User: What chemical problem does this site on ribosome maturation factor RimM, from Pseudomonadota, pose for a 64-residue minibinder?

Target sequence: MAEDLITVGKITGHYGVKGWLKVFSYTQPMENIANYAHWYVGGELIKGIKAKKHGKTMVAYFKGMDNRECSQKYIGLEVEISAKELGQLPENEYYWMQLIGLEVSDLDGRVLGVLDSMFETGANDVIVLKDAEGTEHLIPYILGGTVIQVDLVNNTMTVDWQIEGD

Starting binder: SYHYENLSLKAIERALKRMAKKLERMLKSKDFNEKPYEKLLEVYKIFQIMYEAKKKDDEAKKNQ

Predicted complex (target, then binder):
């Protein structure tokens, strides 16, 4: 069966001159991206990966990519993994990467936009929603409060939130 | 971990207004649930801090 791929990071630049790459991780904590054995980058399966935390970012080395010229082709590409590599979560808990890209609607079924990204505040995570005009709206992620339902089968999220008239 | 510098002051302000309205609606609900209310209130307080920090940063850049 075809693999269901999930984006877990992005290659953002070079680290040094020996082919290492800077990786922006979407995982929480960010080090968890290094626990996945099989990264797909630009559709290519990368089998020989060394990854580690460096400061506020991750850095990765792909086997055989020993200089900047060899690794250049990966810059700007997303890091994906098979959904099968995700650990199971309790019911009603989701990884951020499962939520990114969902269509978000209000209680009346009105489409508000797409879940573009998330960030944490120390209390609850926050959804960054982009509407059809590209305007960003920030919605706290609180199940049973602001977030009513997450439907990964239909790729939708229902929120109790209003954005009209802004 | 997320850098709020990439968020507009207007986006934070809109969120604050909507959180305040949501908090008020939750308090008035006959099915009031304290748990999601307290969680939203905590986020609201954090957003107030974010708003003031962003506002000061924007004012400092304007005065340069």
């Amino acid at each position: 069966m075809a693999e269901d791929l999930i984006t877990v990071g992005k290659i953002t630049g070079h680290y040094g001159v020996k082919g290492w790459l800077k990786v922006f991780s979407y995982t929480q904590p960010m080090e968890n991206i290094a626990n996945y054995a099989h990264w797909y980058v630009g559709g290519e399966l990368i089998k020989g990966i060394k990854a580690k935390k460096h400061g506020k970012t991750m850095v990765a080395y792909f086997k055989g990519m020993d200089n900047r010229e060899c690794s250049q082709k990966y810059i700007g590409l997303e890091v994906e993994i098979s959904a099968k590599e995700l650990g199971q979560l309790p019911e009603n808990e989701y990884y951020w990467m499962q939520l990114i890209g969902l269509e978000v609607s209000d209680l009346d079924g009105r489409v508000l936009g797409v879940l573009d990204s998330m960030f944490e505040t120390g209390a609850n995570d926050v959804i960054v929603l982009k509407d059809a005009e590209g305007t960003e709206h920030l919605i706290p992620y609180i199940l049973g409060g602001t977030v009513i339902q997450v439907d990964l089968v239909n790729n939708t999220m229902t929120v109790d939130w209003q954005i009209e008239g802004d | 971990s997320y850098h709020y510098e990439n968020l507009s002051l207007k986006a934070i302000e809109r969120a604050l207004k909507r959180m305040a309205k949501k908090l008020e609606r939750m308090l008035k609900s006959k099915d009031f649930n304290e748990k999601p209310y307290e969680k939203l209130l905590e986020v609201y307080k954090i957003f107030q801090i974010m708003y003031e920090a962003k506002k000061k940063d924007d004012e400092a850049k304007k005065n340069q």

Reply: The site combines hydrophobic side chains on strands with loops rich in glycine and acidic residues. A binder has to cover the greasy surface while accommodating charges and backbone groups that would otherwise pair with water. All structures and outcomes here come from computation, with no experimental measurement behind them.

User: Take the starting binder as the baseline, to be replaced whenever a candidate outranks it. What does F47Y, in helix 2, do?

Reply: It is predicted to be severely damaging. Binder F47 rests against V126 and L138 on the target's strands, and with tyrosine the model finds no reliable placement. A plausible reason is the cost of burying a hydroxyl among hydrocarbon side chains. F47 stays.

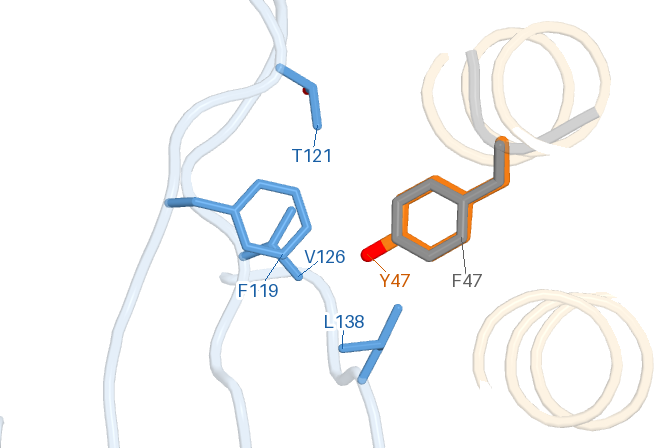
F47Y near target F119, T121, V126 and L138, with the old side chain gray, the new one orange and target residues blue. Only one of the repeated predictions is pictured each time, with dashes for its possible hydrogen bonds; the text follows the consensus of the predictions, so the two can differ.

User: What about R18Y, in helix 1?

Reply: Computed binding is about level. The arginine touches target W161 and I163, hydrogen-bonds to H137 and the backbone of Q162 and I163, and forms a salt bridge with D166. Tyrosine instead lies along target W161 through E164, so packing may offset the lost polar bonds. The baseline stands.

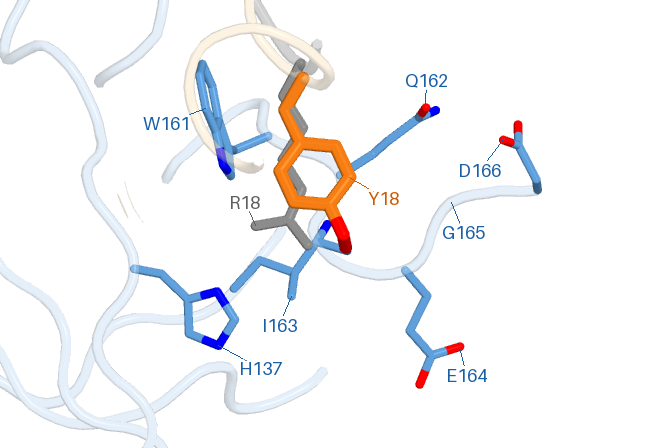
R18Y beside target H137 and W161 through D166.

User: And I12V, in the same helix?

Reply: The mutation is predicted to be tolerated, though it is not kept. Either side chain only grazes target L138, which may be why trimming it matters little. Binder M50 also loses contact with target F119, at no evident cost.

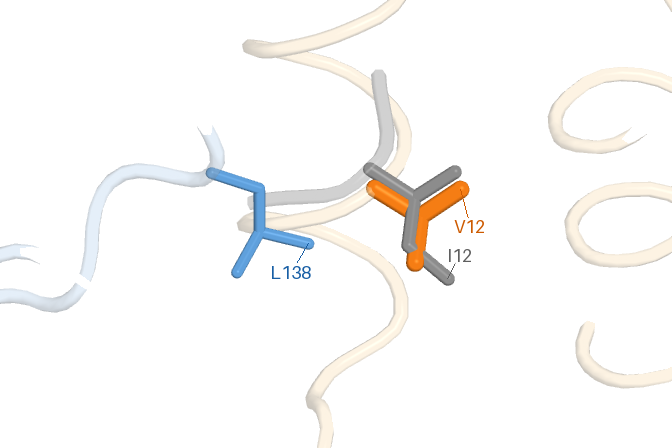
I12V next to target L138.

User: How does I46V fare in helix 2?

Reply: This candidate is about as likely to bind as the baseline, by the model. Valine, branched like isoleucine but shorter, still reaches target T121, while binder M50 again leaves target F119. I46 remains.

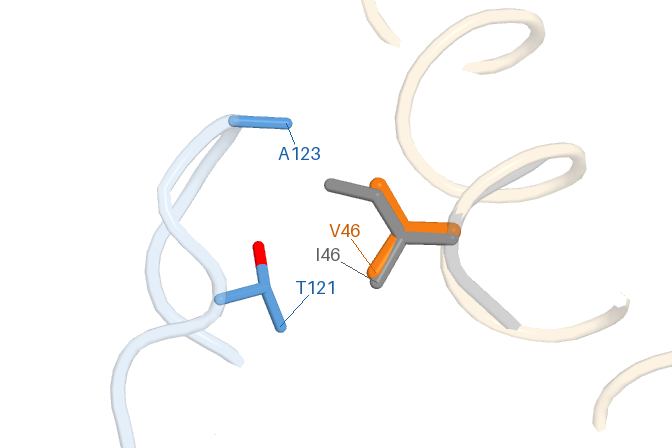
I46V with target T121 and A123.

User: What comes of reversing a helix 2 charge with K39D?

Reply: Computed binding goes up, and this candidate becomes the baseline. Both lysine and aspartate sit against target loop residues N124 and I142, so the contacts do not explain the gain. Lysine's length or positive charge may suit this spot poorly.

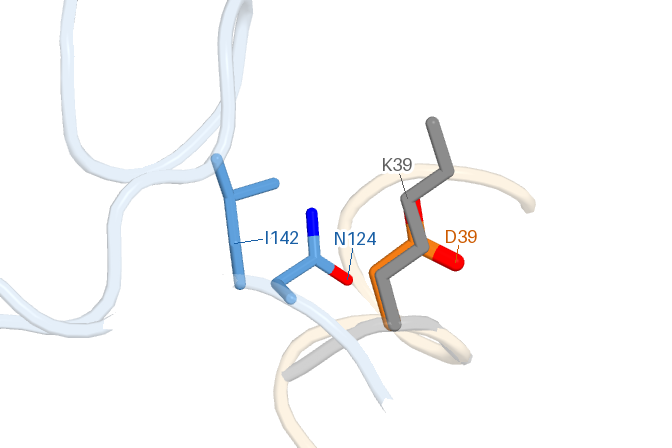
K39D with target N124 and I142.

User: What happens one position along, with L40K?

Reply: The result is expected to be a much weaker binder, so L40 is retained. Leucine covers target P140 and I142, whereas the lysine variant has no dependable bound arrangement. Pushing a charge onto that nonpolar patch probably strips away its water without offering a partner.

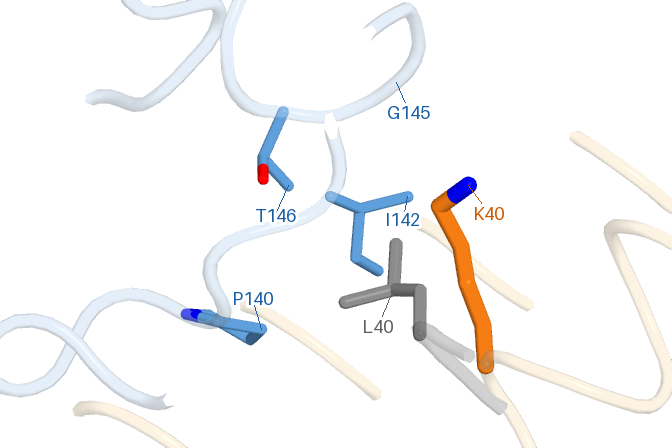
L40K among target P140, I142, G145 and T146.

User: How does R18H compare with the baseline?

Reply: It is predicted to be tolerated, without displacing the baseline. Histidine lies against target W161, Q162 and I163 and preserves the backbone hydrogen bond to Q162. Arginine's bonds to target H137, I163 and D166 disappear, suggesting that they bring little net benefit.

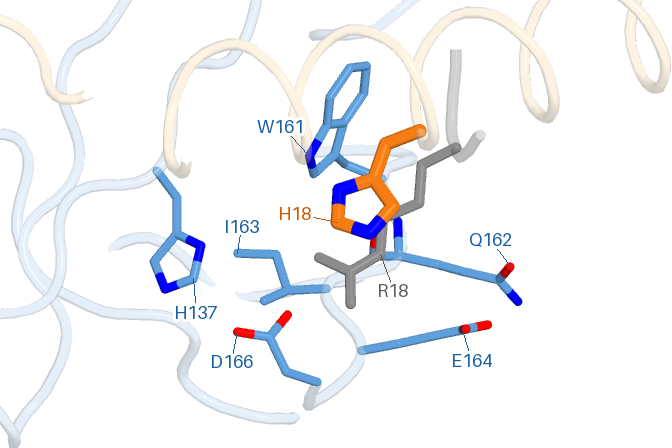
R18H near target H137, W161 through E164, and D166.

User: And D39L?

Reply: Computed binding hardly moves, and D39 stays. Leucine meets target N124 and I142 just as aspartate does. Since an acid and a hydrocarbon serve about equally, the earlier gain probably reflects removing lysine more than adding negative charge.

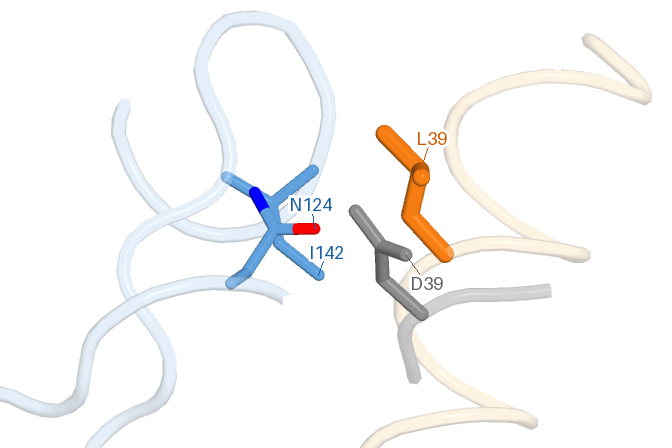
D39L alongside target N124 and I142.

User: What does R14K do in helix 1?

Reply: Expected binding is much the same, and the mutation is set aside. Arginine hydrogen-bonds to the backbone of target E136 and touches D166. Lysine keeps the charge but finds no lasting contact, so those interactions appear dispensable.

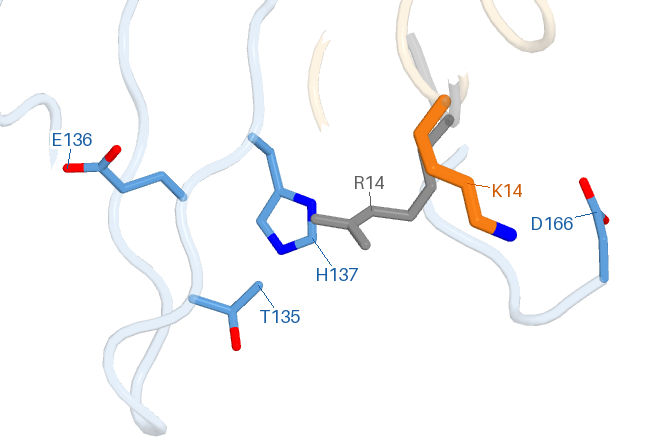
R14K near target T135, E136, H137 and D166.

User: What about L7H, in the binder's opening loop, together with P36N in helix 2?

Reply: The pair is predicted to be advantageous, and both join the baseline. Histidine retains leucine's contacts with target F119 and L138, reaches V128 and hydrogen-bonds to E136. Where proline leans on target G144, asparagine hydrogen-bonds to that glycine's backbone and touches I142 and G145. Each adds a polar bond beside hydrophobic packing, which could help, but neither can be credited alone.

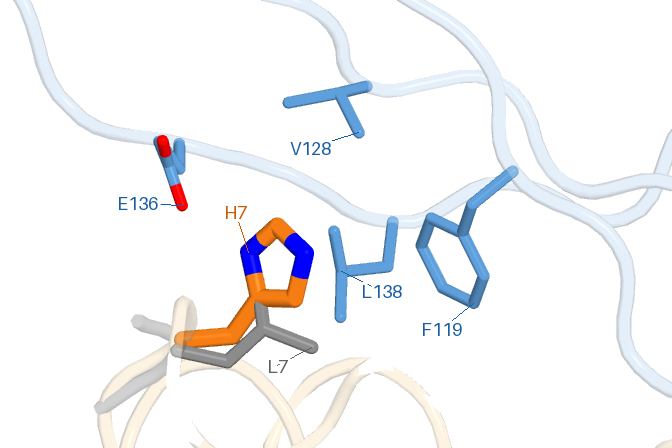
L7H with target F119, V128, E136 and L138.

User: How do the loop mutation Y2Q and R14D fare together?

Reply: By the model, binding is about equally likely, and neither is adopted. Binder Y2 only brushes target T121 here, while binder R14 bonds to the target's E136 backbone and pairs with D166. Neither replacement holds a steady contact, again suggesting that the arginine is optional.

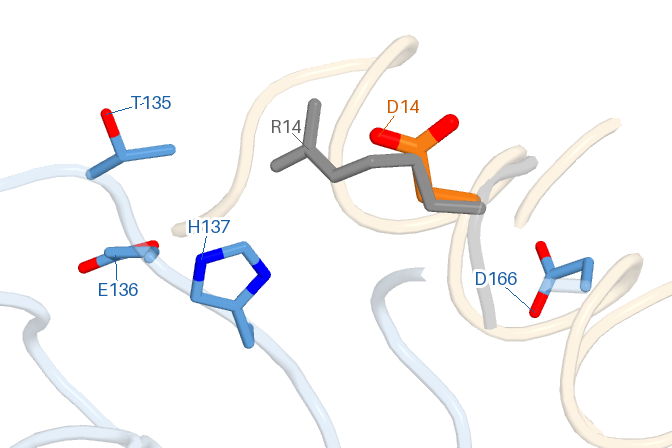
R14D beside target T135, E136, H137 and D166.

User: What follows from removing a side chain with R18G?

Reply: This candidate is expected to be a stronger binder and becomes the baseline. Arginine here touches target W161, bonds to the backbone of Q162 and E164, and pairs with D166; glycine merely skims W161, Q162 and E164. However, binder R14 gains contact with target E164 and G165, and binder K17 with E164, while binder D39 loses target I142. Since tyrosine and histidine bring no gain on earlier baselines, removing bulk may be what lets the target's tail settle against helix 1.

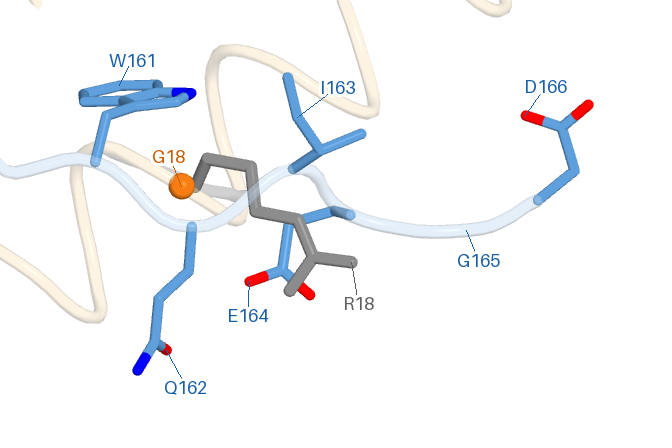
R18G with the target segment W161 through D166.

User: And Y2F combined with M19Q in helix 1?

Reply: Together they are predicted to be tolerated, leaving the baseline as it is. Phenylalanine keeps tyrosine's contact with target T121 but loses the one with F119, and binder D39 regains target I142. Glutamine, like methionine, lies against target P140 and W161, perhaps because it is uncharged and similar in length.

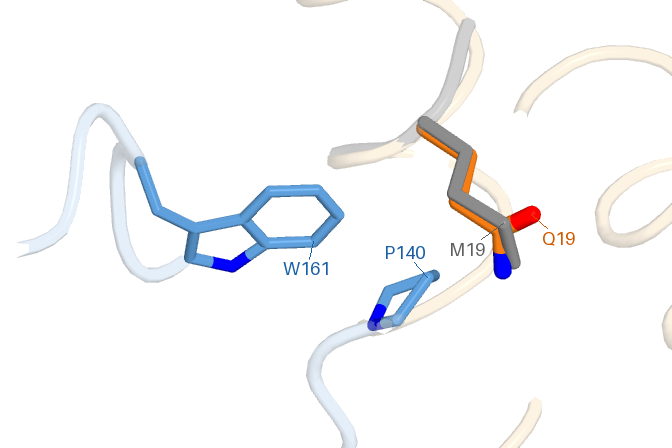
M19Q against target P140 and W161.

User: What about M26Q, further along helix 1?

Reply: Computed binding holds steady, and M26 stays. Methionine's contact with target G145 vanishes, as does that of binder N36 with target I142. New contacts may compensate: binder H3 meets target F119, binder D39 meets target I142, and binder K22 bonds to the target's D160 backbone.

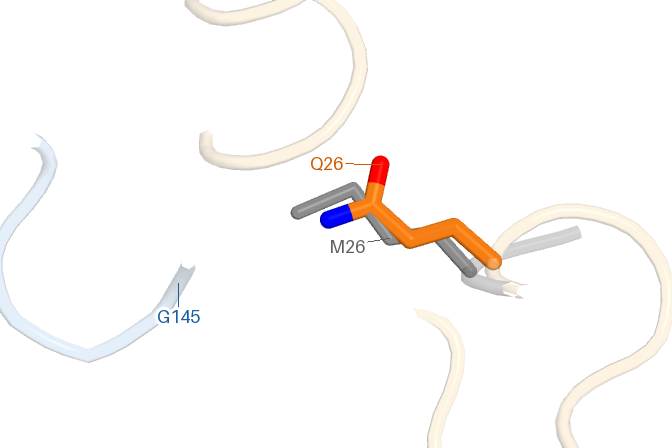
M26Q near target G145.

User: What does F47Y do on the present baseline?

Reply: Computed binding goes down sharply, so phenylalanine is kept. Tyrosine occupies the same patch on target V126 and L138, and binder K10 gains contact with target D166. The contacts alone do not account for the drop, but a large loss on both baselines fits a penalty for burying the hydroxyl.

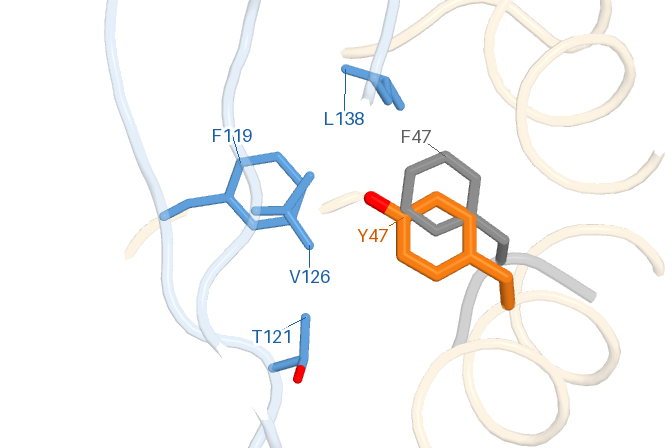
F47Y among target F119, T121, V126 and L138.

User: How does H7F fare?

Reply: It is predicted to be tolerated, with H7 remaining in the baseline. Phenylalanine covers the same target residues, F119, V128, E136 and L138, without the hydrogen bond to E136. Binder H3 meanwhile reaches target F119 and bonds to the E120 backbone. Either ring packing suffices or those additions make up the difference.

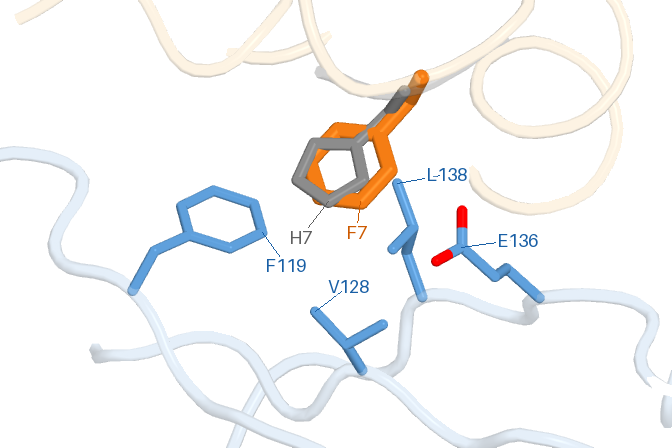
H7F beside target F119, V128, E136 and L138.

User: What about K17R with K22Y, both in helix 1?

Reply: The candidate is expected to bind about as well, and neither mutation is carried forward. Arginine keeps the contact with target E164, adding a salt bridge there and a bond to the G165 backbone. Tyrosine preserves lysine's interactions with target G145 and T146, but trades the D160 salt bridge for packing against D160 and W161 and a backbone bond to T146. Binder H3 gains target F119, while binder R14 loses target H137 and binder M26 and N36 lose target G145. Gains and losses may cancel.

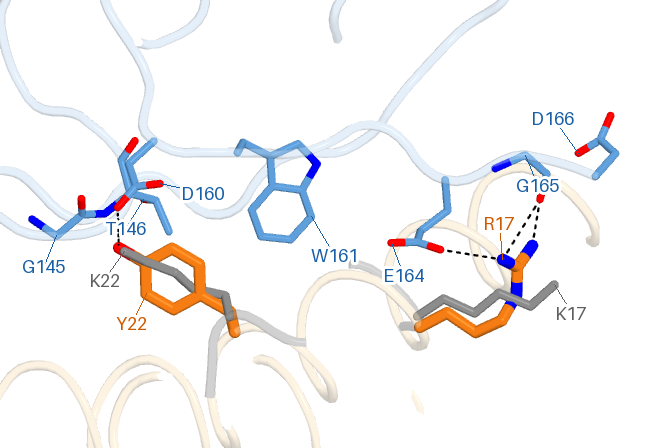
K22Y and K17R with target G145, T146, D160, W161, E164 and G165.

User: And E42I, in helix 2?

Reply: Modelled binding is essentially unchanged, so E42 stays. Glutamate rests on target A123, which isoleucine scarcely reaches. That small side chain offers no charge partner and little surface, which may explain the indifference.

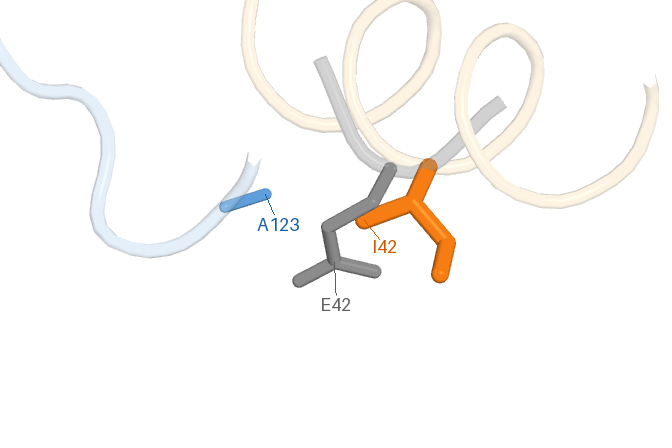
E42I next to target A123.

User: Which candidate ranks highest overall?

Reply: The one carrying L7H, R18G, P36N and K39D. By the model, it is far more likely to bind than the starting design, and its interface is predicted with confidence.

Its sequence: SYHYENHSLKAIERALKGMAKKLERMLKSKDFNEKNYEDLLEVYKIFQIMYEAKKKDDEAKKNQ

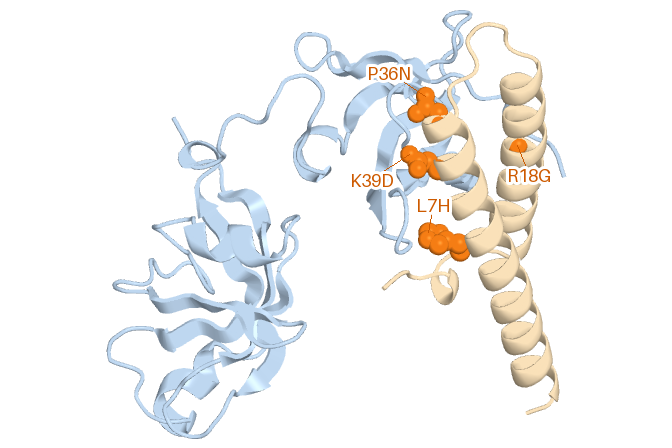
The whole final complex, with the target pale blue, the binder pale orange and side chains that differ from the start as orange spheres.

User: What does this target want from a binder?

Reply: The predictions favor a nonpolar center, with binder F47 on target V126 and L138 and binder L40 on target P140 and I142. Binder A11, A15 and V43 extend that surface, though no candidate varies them.

Around the center, they favor histidine at binder position 7 together with asparagine at 36, which bonds to the target's glycine-rich loop; phenylalanine serves about as well at 7. Glycine is preferred at binder position 18, beside the target's tail, and aspartate or leucine suits 39. Binder R14, K21, K22 and R25 form salt bridges with that acidic tail, although candidates replacing R14 or K22 hold their rank. Binder positions 2, 12, 17, 19, 26, 42 and 46 also accept the substitutions tried.

The predictions argue against lysine at binder position 39 and bulk at 18, and most strongly against putting polar groups into the center, whether lysine's charge at 40 or tyrosine's hydroxyl at 47.